A 66-residue minibinder against a PaaI family thioesterase

The site addressed here poses a mixed chemical problem. A proline-rich loop offers greasy side chains and exposed backbone groups, while basic residues crowd one edge. A binder must cover the greasy surface, satisfy the backbone's hydrogen-bonding groups and answer the positive charge. The target is a PaaI family thioesterase from Paracoccaceae bacterium. Both the structures and the outcomes below are computed: each verdict is a predicted shift in binding, and nothing was measured.

Target sequence: MEQGAGSVYSHNKEVPEMTGLEIIQGMQKGQFPPPPIAELLNFSLQSVTKGRVVFKGTPTWKCTNPMGTVHGGWYGTILDSTMACSVITELPPGKQFTTLEFKVNLIRPIPLNFEVFAEGKVIHLGNTTAVAEANIHDSKGKVYALGTSTGVIFSPRI

Starting binder sequence: MSKEKAIAILMMQTHVLQDEEDLEDYLEPVLEVYGDEELVEDLREFWRGDEETKQKIFEKYRKYLQ

Co-folded model of the target and the binder:
């Protein structure tokens, strides 16, 4: 992915005609590269449906803060990605989404190398704004964090 | 990264646990990932122990922190 030329939108001429759902599904299926931050922080798409996205992630030692715990930013990044992708799956062709704010509540420490799931869903989809929520949980349903997000839906200029 | 280095990091992670309920909530997924009952018991004893006990358990794993 070339950063100076943009993202999946700038390297794939068919993307402007695709729905947001088709774009995120393409990332899941390997048709498009995932966001570089997901590779850096060791999380990836697990499931994608309209308005609901699940990422799976496994924090490694490079994701720890000086006290050895998983960095709050790791929780925040996977939640933010999950919520943003959930909104994107609701968008028609030619619309994009950018986050204005999100909040994270940290609940339980994630043990090193333990796989967790960030599950997001759209709460409100308006003409110009959207609201999403997400949580981080394990395979048994134990919750590690909660998040909410508000952002803007827009049509980028050519 | 080796299993032994991960264990040292897991010991460091216990400092945020506030009570026995937090401890067991944390240890359950540790057992799931590592499948090692001795490790889980060492982490439990590390968290519960006085400074002498913590140091003894830490020394058991210190050689893996390099």
């Amino acid at each position: 992915m070339e950063q100076g030329a943009g993202s999946v939108y700038s390297h794939n001429k068919e993307v402007p005609e695709m729905t947001g759902l088709e774009i995120i599904q393409g990332m899941q299926k390997g048709q498009f590269p995932p966001p570089p931050i997901a590779e850096l922080l060791n999380f990836s798409l697990q499931s994608v449906t309209k308005g609901r996205v699940v990422f799976k992630g496994t924090p490694t030692w490079k994701c720890t803060n000086p006290m050895g715990t998983v960095h709050g930013g790791w929780y925040g990044t996977i939640l933010d990605s999950t919520m943003a992708c959930s909104v994107i799956t609701e968008l028609p062709p030619g619309k994009q989404f950018t986050t204005l704010e999100f909040k994270v509540n940290l609940i339980r420490p994630i043990p090193l190398n333990f796989e967790v799931f960030a599950e997001g869903k759209v709460i409100h989809l308006g003409n110009t704004t959207a609201v999403a929520e997400a949580n981080i949980h394990d395979s048994k349903g134990k919750v590690y964090a909660l998040g909410t997000s508000t952002g803007v839906i827009f049509s980028p200029r050519i | 990264m080796s299993k032994e280095k991960a264990i040292a990091i897991l010991m460091m992670q216990t400092h945020v646990l506030q009570d026995e309920e937090d401890l067991e909530d944390y240890l359950e997924p540790v057992l799931e990932v590592y499948g090692d009952e001795e490790l889980v018991e060492d982490l439990r004893e590390f968290w519960r122990g006085d400074e002498e006990t913590k140091q003894k358990i830490f020394e058991k794993y210190r050689k893996y922190l390099q």

On the target, the greasy surface includes W61, M67, P109, P111, L112 and F114, and the basic edge is R108, K140 and K142. The binder meets them with helix 1 and helix 2. Each trial altered the reference, meaning the best design so far, and a variant replaced it only if predicted to be better.

Trial 1. The substitution was D25I, in helix 2 of the binder. D25 formed salt bridges with target residues R108 and K142, and its backbone hydrogen-bonded to K142. The predicted effect was negative, and the reference stayed as it was. The model gave no reliable placement for I25, so its contacts cannot be read. A likely reason is that isoleucine, being uncharged, cannot pair with the two basic residues.

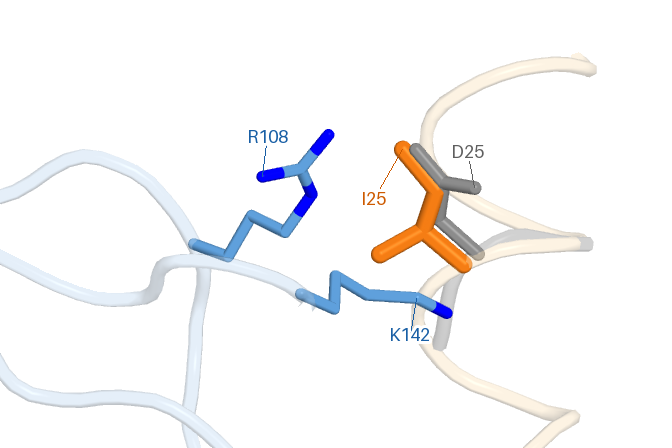
D25I beside target residues R108 and K142, with the old side chain gray, the new one orange and the target blue; the variant is laid onto the earlier design's pose. Here and below, any dashes link polar atoms that lie close in one sampled model; the text goes by what most predictions agree on, which may be fewer bonds.

Trial 2. Two substitutions came together: A6D in helix 1 and Y26F in helix 2. A6 made only slight contact with the target's L112, and Y26 lay against P111. The pair was predicted to be helpful and became the new reference. D6 now touched L112 and hydrogen-bonded to N113, while F26 kept P111. Q13 lost its bond to the backbone of G68, and Y34 its bond to the backbone of L112. The new polar contact at D6 may have outweighed those losses, but the trial cannot divide credit between the two changes.

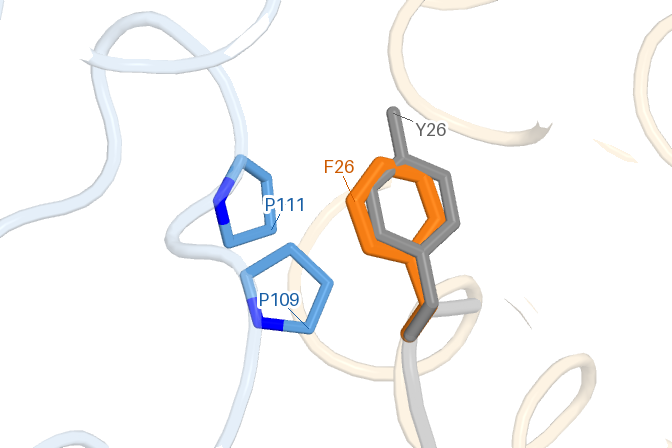
Y26F beside target residues P109 and P111.

Trial 3. D25 was revisited with D25N. In the reference it still bridged R108 and K142, with its backbone bonded to K142. This substitution was predicted to be harmful, so it was not carried forward. N25 kept the backbone bond and its contact with K142, but both salt bridges were gone. Asparagine is close to aspartate in size yet neutral, so the lost charge is the probable cause.

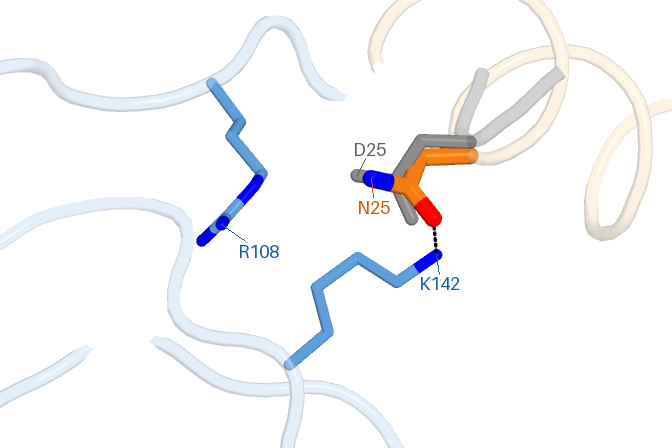
D25N beside target residues R108 and K142.

Trial 4. V33A trimmed a helix 2 side chain that rested against the target's N113 and F114. It was predicted to be harmless, with no real change either way, and the reference was kept. A33 still touched F114 but no longer N113, while neighbouring Y34 regained a hydrogen bond to the backbone of L112. That gain may have offset the smaller side chain's lost contact.

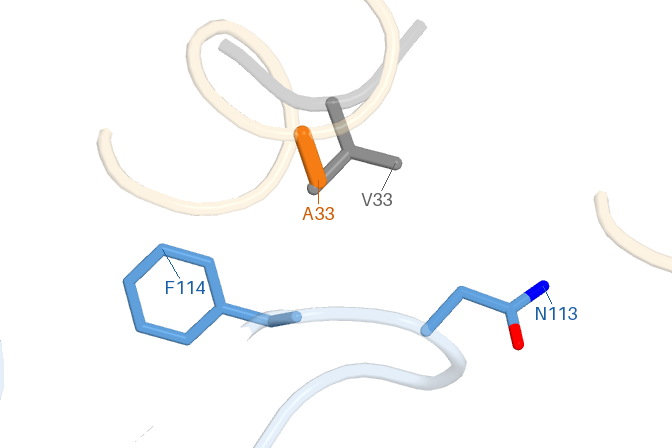
V33A beside target residues N113 and F114.

Trial 5. D6F and Q13R both fell in helix 1. D6 touched L112 and hydrogen-bonded to N113; the side chain of Q13 bonded to the backbone of I110 and L112 and lay against P111. The predicted effect was negative, and the reference stood. Neither new side chain could be placed reliably. Phenylalanine cannot replace the side-chain hydrogen bond to N113, which may be part of the cause, though the share due to Q13R is unknown.

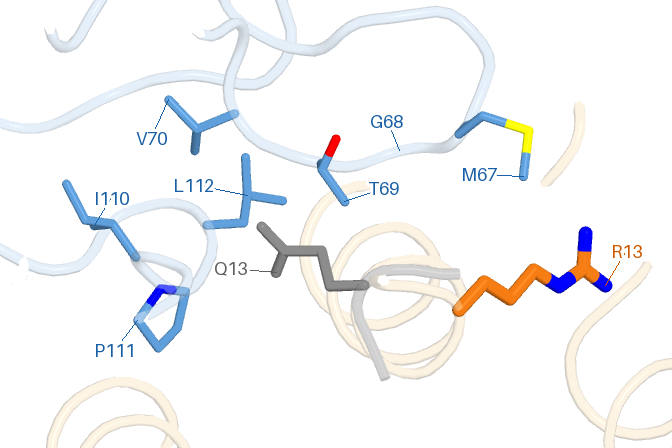
Q13R beside target residues M67, G68, T69, V70, I110, P111 and L112, with the variant laid onto the earlier design's pose.

Trial 6. L17F, in the loop after helix 1, was paired with E28Q in helix 2. L17 only grazed P109, whereas E28 formed salt bridges with K140 and K142. Together they were predicted to be very harmful, and neither was kept. The model was too uncertain to show new contacts. Glutamine is neutral and cannot form those salt bridges, a plausible contributor, but the pairing leaves the blame undivided.

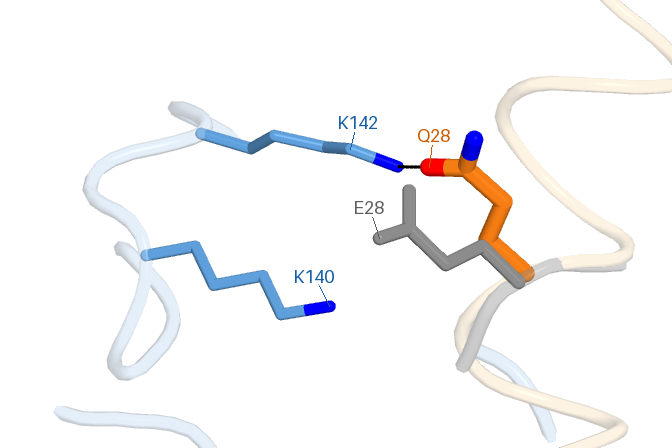
E28Q beside target residues K140 and K142.

Trial 7. V33L and Y34W altered neighbours in helix 2. V33 rested against N113 and F114, and Y34 hydrogen-bonded to N113. The predicted effect was neutral, so the reference did not change. L33 held both of its predecessor's contacts, as might be expected of a slightly larger greasy side chain, while W34 had no lasting contact with the target. Why losing the Y34 bond cost so little is not explained by the contacts.

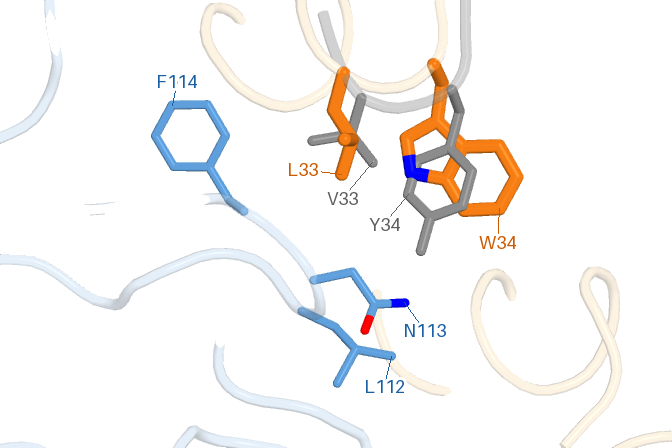
V33L and Y34W beside target residues L112, N113 and F114.

Trial 8. L17W tested the loop position by itself. L17 had no more than a marginal contact with the target's P109. The predicted effect was strongly negative, and the reference was retained. W17 had no dependable placement, so the contacts do not explain the size of the drop. Tryptophan is much bulkier than leucine, and the loop may lack room for it.

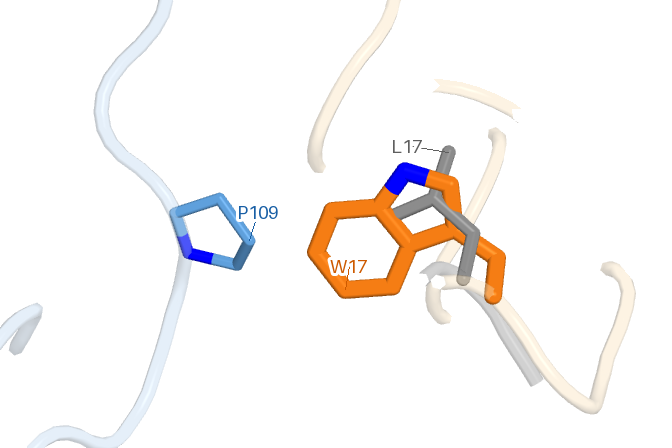
L17W beside target residue P109.

Trial 9. Four substitutions were combined: I9V in helix 1, with F26L, E28D and Y34D in helix 2. I9 touched W61 and L112, F26 lay against P111, E28 bridged K140 and K142, and Y34 hydrogen-bonded to N113. The set was predicted to be very harmful and was dropped. No trustworthy contacts emerged. All four replacements are smaller than the originals, so lost reach is a reasonable guess, but no single change can be blamed.

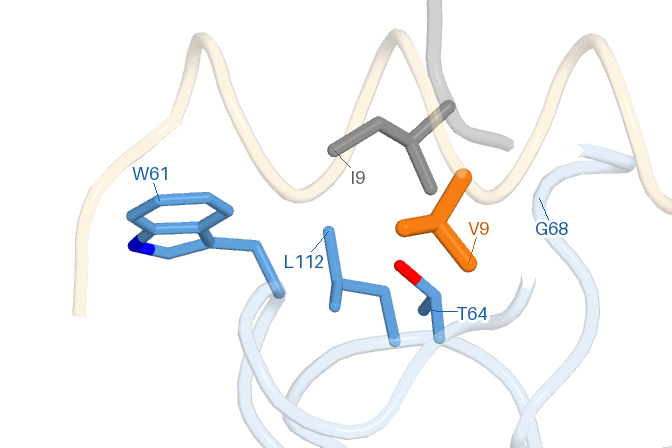
I9V beside target residues W61, T64, G68 and L112, with the variant laid onto the earlier design's pose.

Trial 10. G49S changed a binder loop with no lasting contact with the target. It was predicted to be very helpful and became the new reference. S49 did not touch the target either, though Q13 regained its hydrogen bond to the backbone of G68. The contacts do not show how the two are linked. Serine is less flexible than glycine, so a steadier binder loop is one possibility.

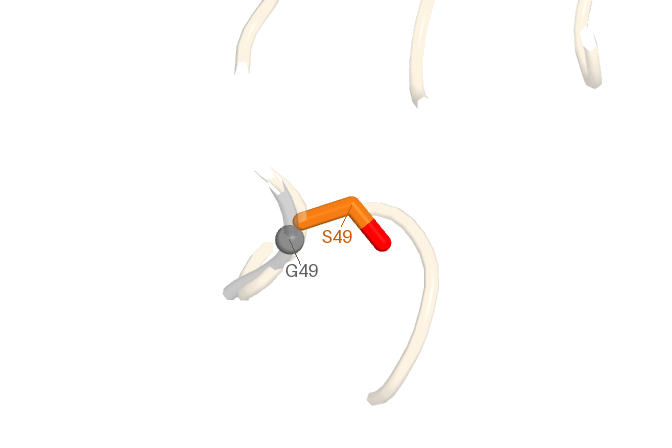
G49S in its binder loop, with no target residue close enough to be drawn.

Trial 11. Q13E changed the helix 1 side chain that hydrogen-bonded to the backbone of G68, I110 and L112 and lay against P111. The predicted effect was strongly negative, and the reference was unchanged. E13 kept only the bond to L112, along with contacts to T69 and P111, while L17 gained contact with P109. A charged side chain seems to suit these backbone groups less well than glutamine's neutral amide.

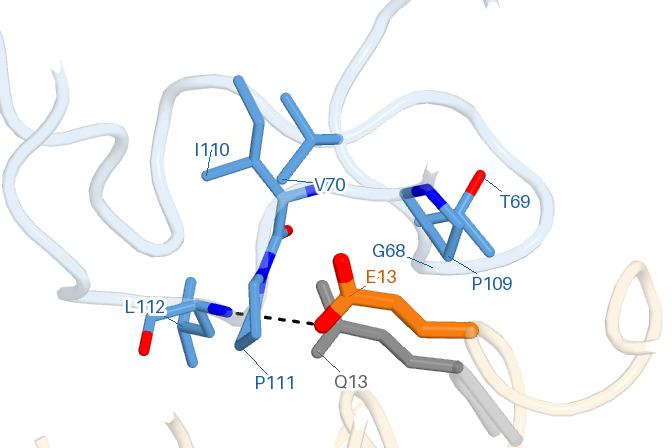
Q13E beside target residues G68, T69, V70, P109, I110, P111 and L112.

Trial 12. This trial joined K5E and L10P in helix 1, L17E in the loop and D25Q in helix 2. K5 lay against W61, L10 lightly touched P111 and L112, and L17 skimmed P109. D25 bridged R108 and met K142 through a backbone hydrogen bond and side-chain contact. The combination was predicted to be very harmful and was not adopted. No contacts could be read with confidence. Proline tends to disrupt helices, so L10P may have contributed, though nothing here isolates it.

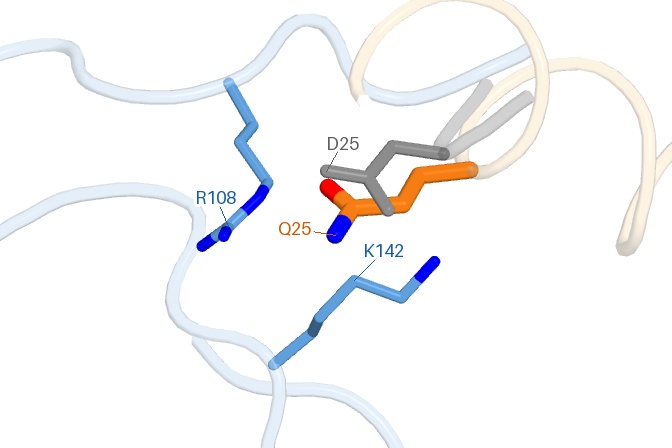
D25Q beside target residues R108 and K142, with the variant laid onto the earlier design's pose.

Trial 13. D6V, F26Y, P29G and R62K were made together. D6 touched L112 and hydrogen-bonded to N113, F26 lay against P109 and P111, P29 covered P111 and F114, and R62 in helix 4 had no lasting target contact. The predicted effect was strongly negative, leaving the reference in place. The new contacts were unresolved. Glycine has no side chain with which to cover P111 and F114, one likely loss among several possible ones.

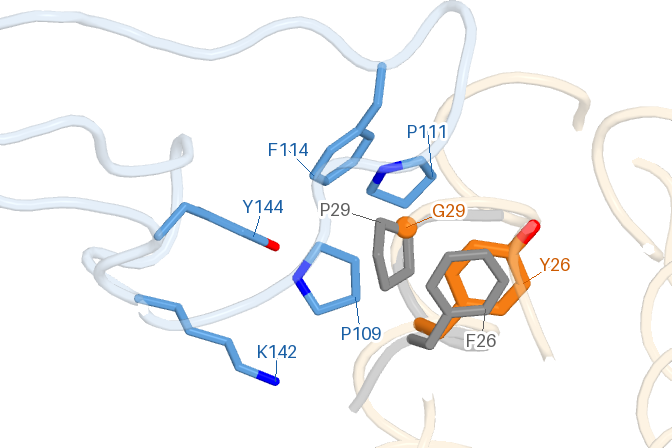
P29G and F26Y beside target residues P109, P111, F114, K142 and Y144.

Trial 14. K5Y replaced a helix 1 lysine that rested on the target's W61. The substitution was predicted to be harmful, and the reference remained. Y5 still touched W61, but I9 no longer did. Tyrosine's rigid ring, in place of lysine's flexible chain, may have disturbed that neighbouring contact.

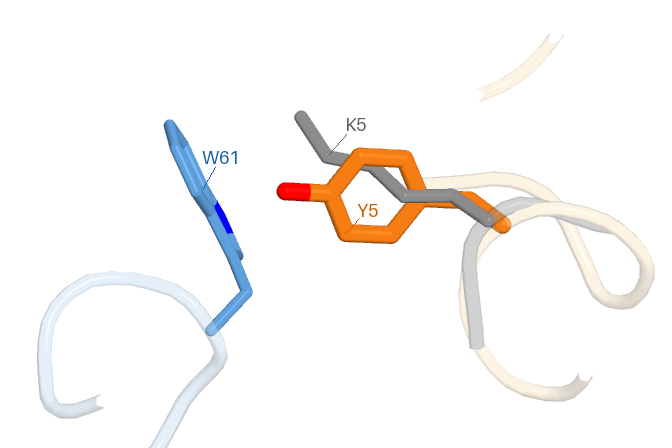
K5Y beside target residue W61.

Trial 15. D6A and M12L in helix 1 were joined by E28K and Y34N in helix 2. D6 met L112 and N113, M12 covered M67 and G68, E28 bridged K140 and K142, and Y34 hydrogen-bonded to N113. The group was predicted to be very harmful and went no further. Its contacts were too uncertain to interpret. E28K sets a positive charge near two target lysines, so repulsion is a fair suspicion, but not an isolated cause.

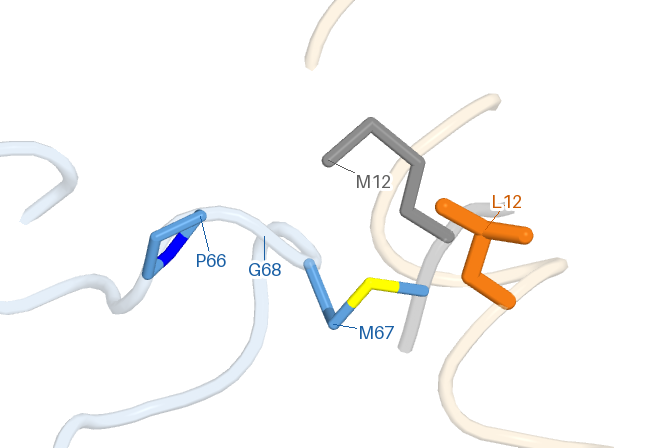
M12L beside target residues P66, M67 and G68.

Trial 16. M12K in helix 1 was combined with P29A, E32D and V33Q in helix 2. M12 covered M67 and G68, P29 lay against P111 and F114, E32 bridged K140, and V33 touched N113 and F114. The predicted effect was strongly negative, and the reference held. No new contact was reliable. M12K puts a charge where a greasy side chain had met M67, which may have hurt, but the four changes cannot be separated.

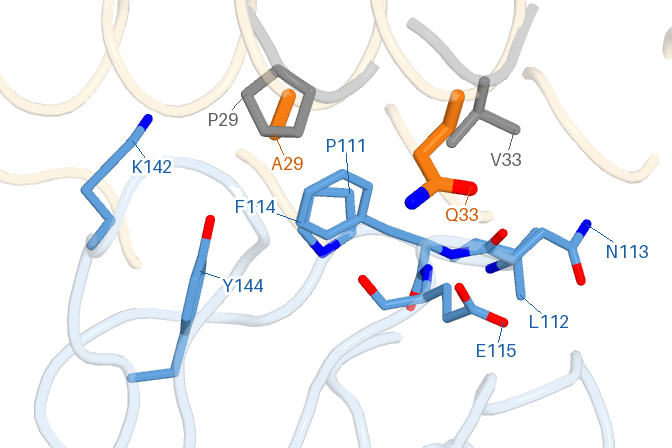
V33Q and P29A beside target residues P111, L112, N113, F114, E115, K142 and Y144, with the variant laid onto the earlier design's pose.

Trial 17. K5R, D19N, V33T and Q66N were combined. K5 rested on W61 and V33 on N113 and F114; D19 and Q66, both in loops, had no lasting target contact. The set was predicted to be helpful and became the new reference. R5 stayed on W61, T33 kept N113 but not F114, and Y34 regained its hydrogen bond to the backbone of L112. Arginine preserves lysine's positive charge and flexible reach, which may explain the kept W61 contact; the gain itself belongs to the set.

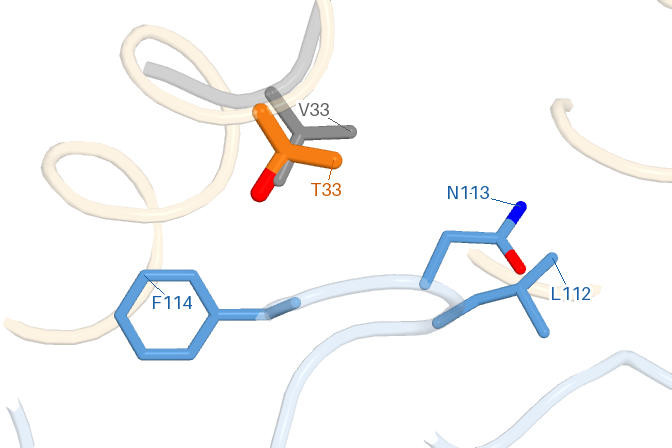
V33T beside target residues L112, N113 and F114.

The design from Trial 17 was the best overall, and was predicted to bind far better than the start. It carries K5R, A6D, D19N, Y26F, V33T, G49S and Q66N.

Final binder sequence: MSKERDIAILMMQTHVLQNEEDLEDFLEPVLETYGDEELVEDLREFWRSDEETKQKIFEKYRKYLN

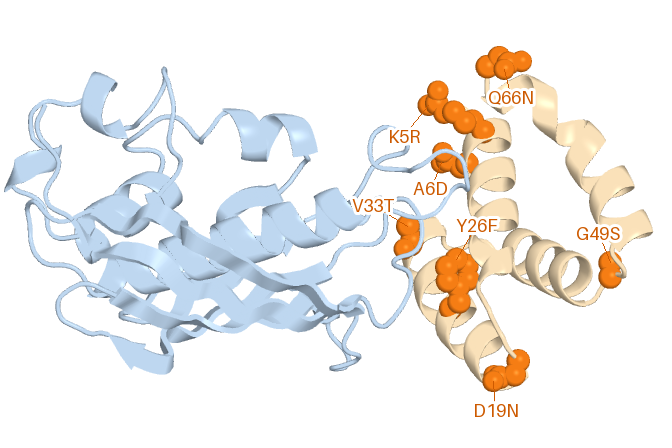
The whole final complex, with the target pale blue, the binder pale orange and the side chains that differ from the start shown as orange spheres.

What this target wants from a binder, as far as the predictions go, is a greasy center with precise polar contacts around it. In helix 1, they favor a flexible, positively charged side chain at position 5 against W61, and greasy ones at I9 and M12 against W61, L112 and M67. Q13 should stay a neutral amide: Q13E alone was strongly unfavorable. D6 looks useful beside N113, though it was only ever changed alongside other residues.

In helix 2, D25 has the clearest case for negative charge, since both D25I and D25N failed alone. E28 and E32 probably serve the same basic edge, but their evidence comes from combinations. F26, P29 and V30 cover the prolines; F26 and P29 were tested only in groups, and V30 not at all. Position 33 tolerates alanine, and accepted leucine and threonine in combinations. Y34 can bond to N113 and the backbone of L112, yet its loss in Trial 7 was predicted to be harmless.

The predictions advise against tryptophan at L17, and give reason for caution with phenylalanine or glutamate there. They also favor serine at position 49, a reminder that a residue far from the target can still matter.